# A nanobody against a Flavobacteriaceae helix-turn-helix protein

The starting design was a nanobody (VHH) that sat against a helix-turn-helix protein from Flavobacteriaceae mainly through CDR2 and CDR3.

Target sequence: MKTDSIILLKLIGRRIKELREQKNLSQLQLANEVDLSKTHLGRIERAESNVTVESLTRIANYFEVRITYFFESEE

Starting nanobody: QVQLVESGGGLVQAGGSLRLSCAASGSISRFAALGWYRQAPGKQRELVAVILRQVLALYADSVEGRSTISSDNAKNTVYLQLSSLKPEDTAVYYCNAEPPGSRRRSDGGEYWGQGTQVTVSS

Co-folded model of the target and the binder:
Amino acid sequence: MKTDSIILLKLIGRRIKELREQKNLSQLQLANEVDLSKTHLGRIERAESNVTVESLTRIANYFEVRITYFFESEE
Amino acid sequence: QVQLVESGGGLVQAGGSLRLSCAASGSISRFAALGWYRQAPGKQRELVAVILRQVLALYADSVEGRSTISSDNAKNTVYLQLSSLKPEDTAVYYCNAEPPGSRRRSDGGEYWGQGTQVTVSS
């Protein structure tokens, strides 16, 4: 369902932002590290576009987490 | 333990279609991610498609617009429909499932199938 998908995209974007901020990185700094434009990373964090497999994988690799980290409970 | 078995591969002409299936020996309803990877000869395994919590499907650029990932909890099966097949789609395709609660790559909690060969001829 599209509504459930949008909710999950928002959660993913929020958790990427939280991880970035925990490392004291600006959007530009993270975007450079994961080979994305700052604009593209900003849209991902705000859930303003679909995230690609490549983009999400690059971000997960940088933080050394699985993709599921971005939407699973910390339990 | 959950076992994953892929099927549906084979030899297909360029421009054709295939539906790959991944049958699980147990329930797939609680997995956080269900996905398909592929590995061509001499290349690293790459993520092709993943469905997150069975609601959000994400695709690699190389297959976007011509692939669909889906799941069927009643049959404990994950599907990948590929169309407009190209010779570069030739690879062994692997099913992957990630259980809930995984936080780090070193958790070792994911499951893999043995793979199914897809060969696209021109």

Numbering is sequential along each chain, not by an antibody scheme. CDR2 covered a largely hydrophobic patch formed by the target's L8, L9, V51, I67 and F71, and its Y59 shared a backbone hydrogen bond with the target's V53. The arginine-rich CDR3 ran along the target from N61 to E74, while A32 in CDR1 rested against the target's T68, F71 and E72.

All structures and outcomes here were computed, and none was measured. Each mutant was made from and compared with the best design so far, called the template.

## 1. A32S/V50T/R105K

This mutant ranked far lower than the starting design. S32 hydrogen-bonded to the target's E72 but gave up alanine's packing, T50 only grazed the target, and K105 kept a hydrogen bond to the target's N61. The nanobody moved, and its R53 lost hold of the target's F71. No single mutation could be blamed.

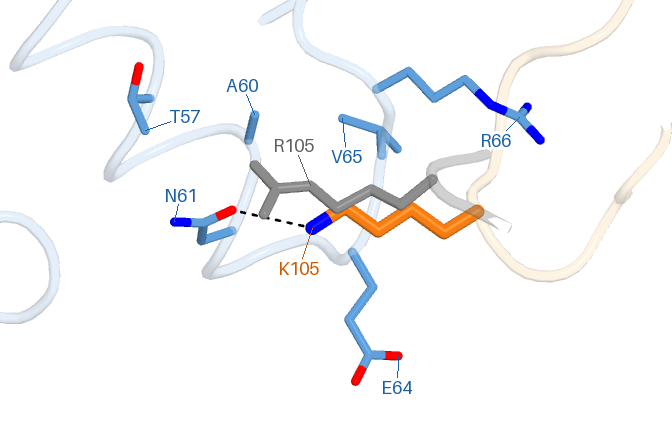
R105K near the target's N61, E64 and V65, with the old side chain gray, the new one orange and target residues blue. In every panel, a dashed line is a polar contact in that particular model; some don't hold up in repeat predictions, and the text doesn't count them.

## 2. A32H/L56W/Y59M

A32H/L56W/Y59M was predicted to be harmful. H32 hydrogen-bonded to the target's E72, but in CDR2, W56 touched the target's L8 without L9, and M59 lacked the backbone bond to its V53. The nanobody again settled differently, perhaps because the larger side chains at 32 and 56 did not fit the original arrangement.

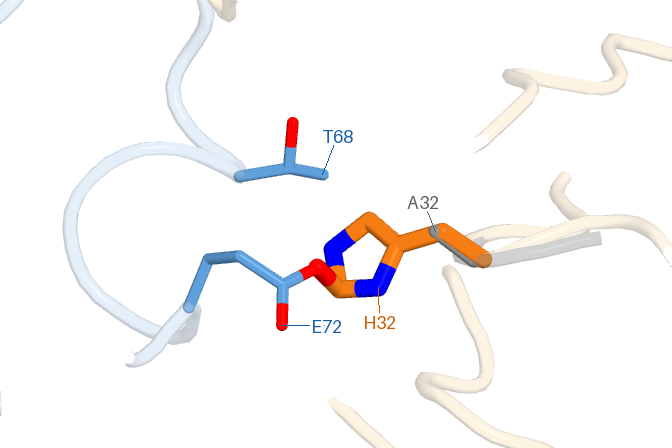
A32H beside the target's T68 and E72, with the old binder laid onto the new pose.

## 3. L52Q/R105K/G108F

By the model, this combination was far less likely to bind. It could not be placed reliably, so there were no new contacts to read. CDR2's L52 had lain against the target's I67 and F71, nonpolar partners that would suit glutamine poorly, though either CDR3 mutation could also have mattered.

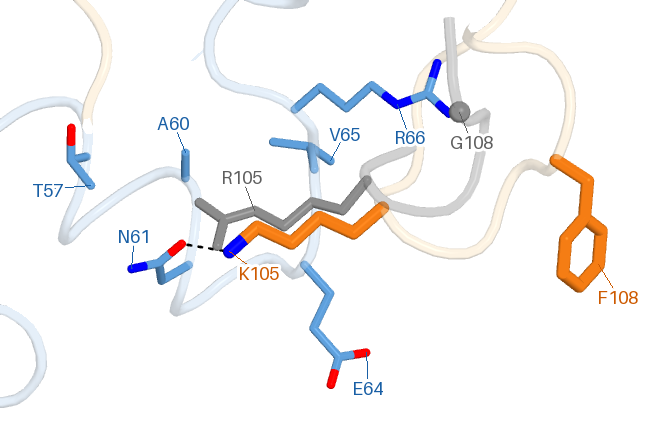
R105K and G108F with the target's T57, A60, N61 and E64 to R66.

## 4. Y59I

Y59I alone ranked worse. The CDR2 backbone bond to the target's V53 gave way to a faint contact, and the binder's A32 lost its packing too. Isoleucine has the same backbone groups as tyrosine, so the effect was probably indirect. Since methionine had also lacked the bond, the aromatic ring may help position this stretch.

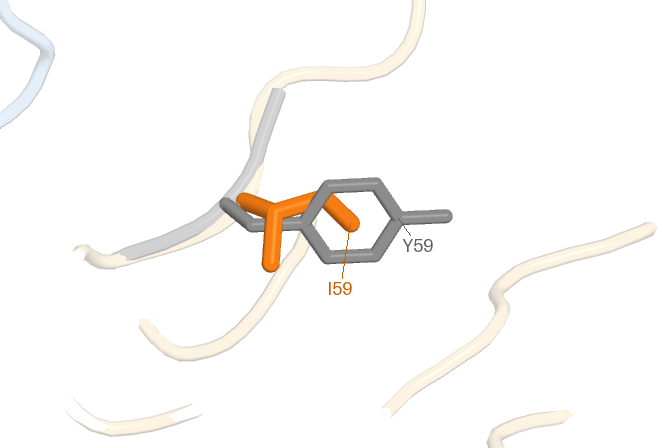
Y59I, with the old binder laid onto the new pose and no target residue close enough to be drawn.

## 5. E98I/S102A/R103L

These CDR3 mutations together ranked higher, and the mutant became the template. I98 kept contact with the target's T68 and added R66. A102 traded serine's hydrogen bond to the target's R66 for a backbone bond to T68. L103 gave up a salt bridge to the target's E74 but lay against T68, Y69 and E72, pairing its backbone with that of R66. Nonpolar packing and backbone bonds apparently suited this surface, although each mutation's share was unknown.

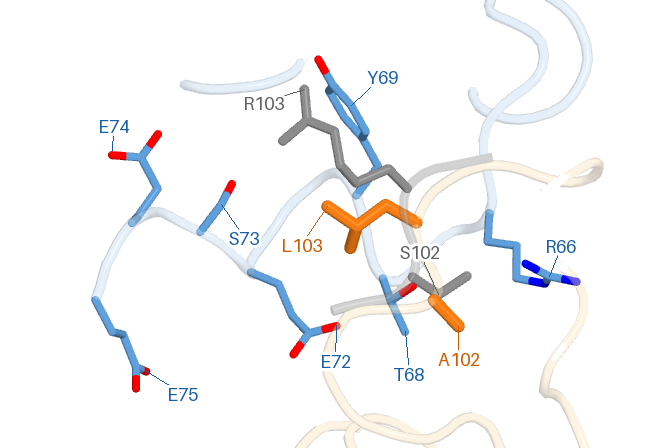
R103L and S102A with the target's R66, T68, Y69 and E72 to E75.

## 6. L58I

L58I ranked far below the new template. This CDR2 leucine had touched the target's V51, whereas isoleucine met its M1 and F71 in a repositioned complex. The binder's A32 and V50 lost their packing as well. The two side chains are isomers, so the position of the branch probably mattered more than hydrophobicity.

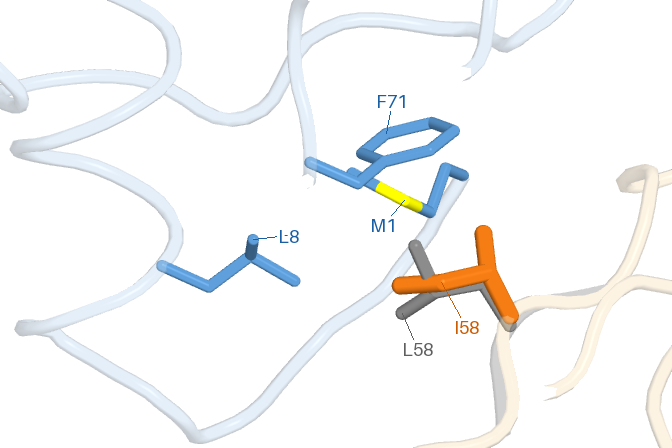
L58I with the target's M1, L8 and F71, the old binder laid onto the new pose.

## 7. A32Y/V55L/G101R

The model judged this mutant much less likely to bind. Y32 hydrogen-bonded to the backbone of the target's F71, and R101 added a salt bridge to its E75. However, L55 lost valine's hold on the target's D4 and S5, and the binder's L58 and Y59 came away from the target's V51 and V53. The new polar contacts seemingly could not offset a loosened CDR2.

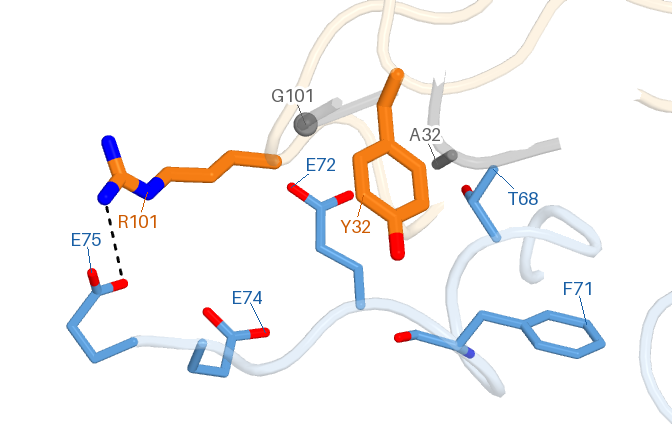
A32Y and G101R with the target's T68, F71, E72, E74 and E75.

## 8. L56I

L56I was predicted to be very harmful. In CDR2, isoleucine still touched the target's L8 and L9 and added S5, so local contacts did not explain the drop. Farther off, the binder's Y59 and A102 lost their backbone bonds to the target's V53 and T68. Branching closer to the backbone may have altered how the nanobody sat.

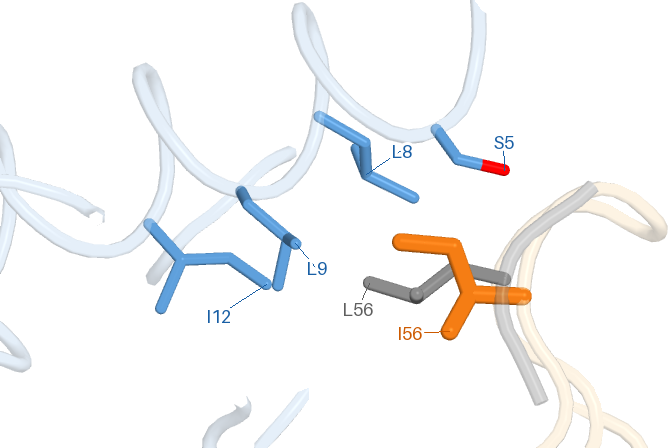
L56I with the target's S5, L8, L9 and I12.

## 9. R53K

R53K left the ranking about the same and was not carried forward. Like arginine, lysine lay against the target's L8 and F71, but it made no hydrogen bond to the F71 backbone. That bond appeared dispensable when a long, positively charged side chain preserved the packing in this part of CDR2.

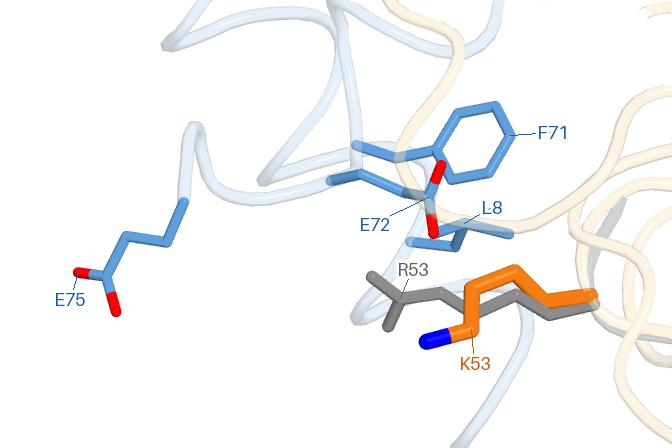
R53K with the target's L8, F71, E72 and E75.

## 10. I98P

Proline at 98 was predicted to be harmless but no help, so isoleucine stayed. P98 kept contact with the target's R66 and lost T68, while the binder's A102 switched its backbone bond from the target's T68 to R66. This part of CDR3 seemed able to adjust to a smaller nonpolar residue.

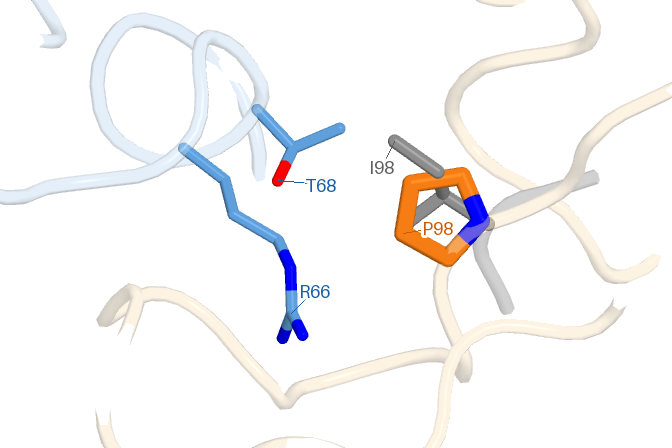
I98P with the target's R66 and T68.

## 11. R53S/L58N/L103Y

This mutant ranked far worse and yielded no trustworthy complex. In the template, the binder's R53 had covered the target's L8 and F71, L58 had met V51, and L103 had lain against Y69 and its neighbors. Small polar residues in CDR2 may have removed needed packing, but their effect could not be separated from the tyrosine's.

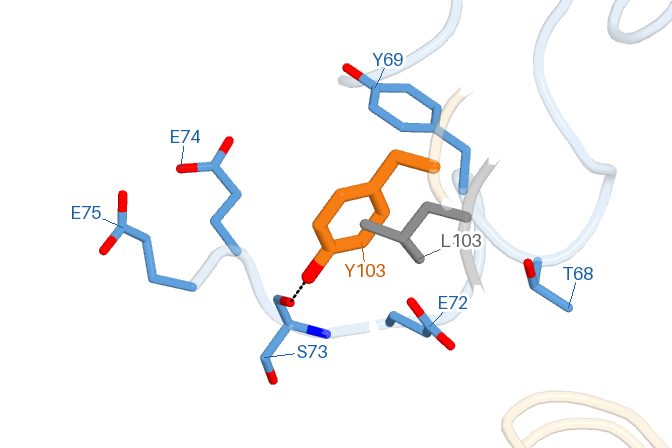
L103Y with the target's T68, Y69 and E72 to E75.

## 12. L56Q/I98W/R105V

Binding was much less likely with L56Q/I98W/R105V, according to the model, which found no dependable placement. Glutamine put a polar group where leucine had met the target's L8 and L9. Tryptophan may have crowded the target's R66 and T68, and valine could not repeat arginine's hydrogen bond to its N61. The cause remained unresolved.

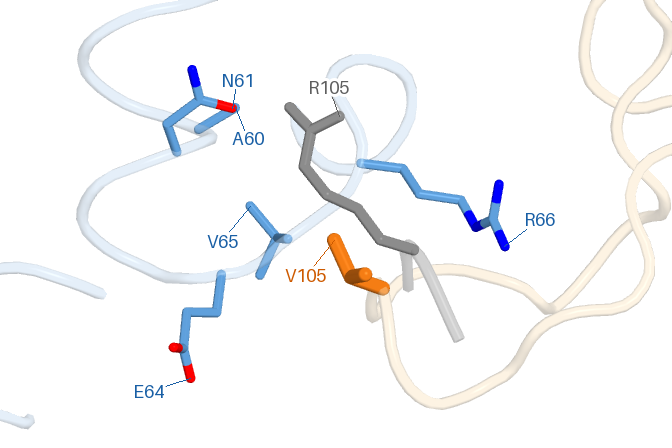
R105V with the target's A60, N61 and E64 to R66.

## 13. L56I/P99K/E110Y

The combination ranked far lower, and its position on the target was uncertain. In CDR3, P99K removed a rigid residue that had brushed the target's E72, and E110Y removed the charge that had paired with its R66. L56I had already been very harmful in the predictions by itself, so little could be inferred about the other two mutations.

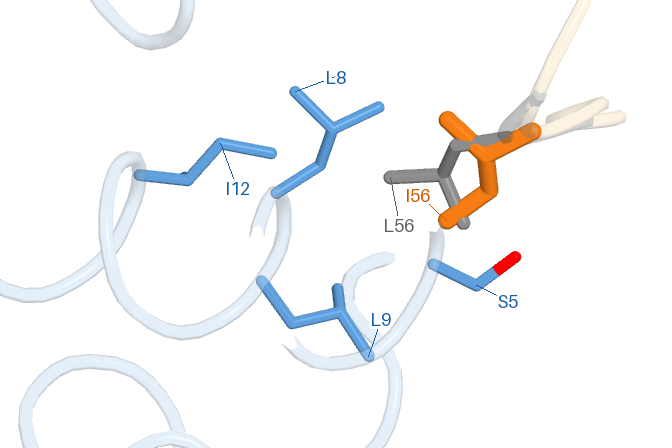
L56I with the target's S5, L8, L9 and I12.

## 14. R104Y

R104Y was predicted to be helpful and joined the template. Tyrosine kept the CDR3 backbone bond to the target's R66 and added packing against V65 and Y69. Elsewhere, the binder's R53 gained a salt bridge to the target's E72 and R105 made closer contact, while L103 lost touch with the target's T68. The ring probably suited this nonpolar spot, and may also have spared the loop a positive charge near the target's R66.

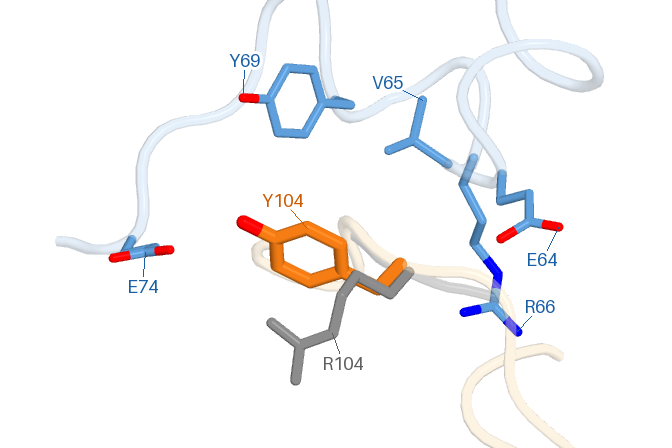
R104Y with the target's E64, V65, R66, Y69 and E74.

## 15. G101E

G101E ranked far worse than the updated template, with no reliable bound structure. This CDR3 glycine had bonded through its backbone to the target's E72. A glutamate there may have been repelled by E72 and the nearby E74 and E75, or the loop may have needed glycine's flexibility.

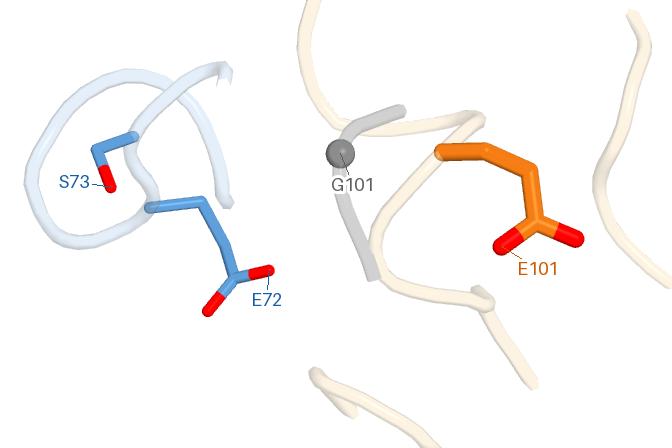
G101E near the target's E72 and S73, with the variant laid onto the earlier design's pose.

## 16. R105P

R105P ranked neither clearly higher nor lower, and the template kept arginine. Proline lost the hydrogen bonds to the target's N61 and V65 but rested against V65 and R66. The binder's R53 also lost its salt bridge to the target's E72. Those polar contacts therefore looked optional in this template.

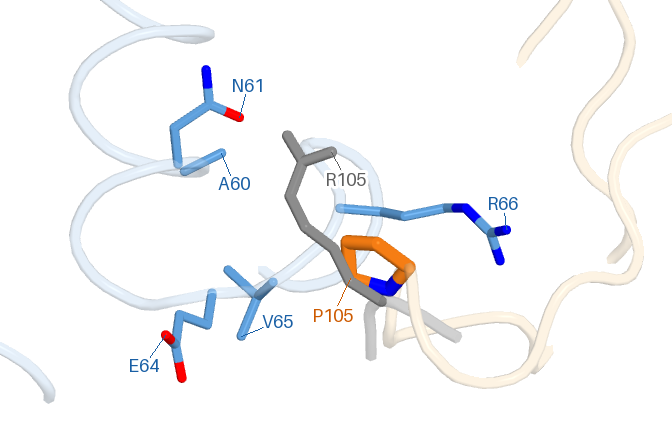
R105P with the target's A60, N61 and E64 to R66.

## The final design and what the target favors

The best design carried E98I/S102A/R103L/R104Y, all in CDR3. It ranked far higher than the start, and its interface was predicted with confidence.

Final nanobody: QVQLVESGGGLVQAGGSLRLSCAASGSISRFAALGWYRQAPGKQRELVAVILRQVLALYADSVEGRSTISSDNAKNTVYLQLSSLKPEDTAVYYCNAIPPGALYRSDGGEYWGQGTQVTVSS

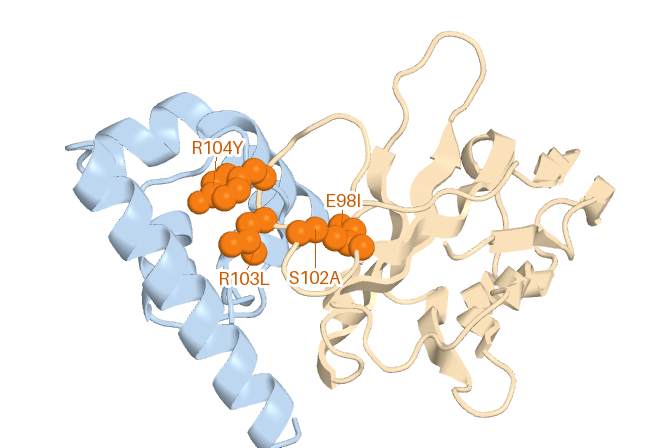
The whole final complex, with the target pale blue, the binder pale orange and side chains that differ from the start as orange spheres.

In CDR2, the predictions favored the original shapes: L56 against the target's L8 and L9, L58 against its V51, and Y59 bonded to the backbone of its V53. Isoleucine ranked lower at each, and far lower at 56 and 58. Binder position 53 accepted arginine or lysine over the target's L8 and F71. A32, V50, L52 and V55 supplied further packing, but were changed only in combinations, so their individual needs remained open.

In CDR3, the predictions favored nonpolar and aromatic side chains along the target's V65 to Y69, together with backbone bonds to its R66, T68 and E72. Y104 was the only gain shown by a single mutation, while I98, A102 and L103 helped as a group. Proline was tolerated at 98 or 105. E110 kept its salt bridge to the target's R66, though its value was never tested alone.

Overall, the predictions favored keeping glycine at binder position 101, and argued against putting an acid there, against treating leucine and isoleucine as interchangeable in CDR2, and against trading CDR2's fit for extra polar contacts.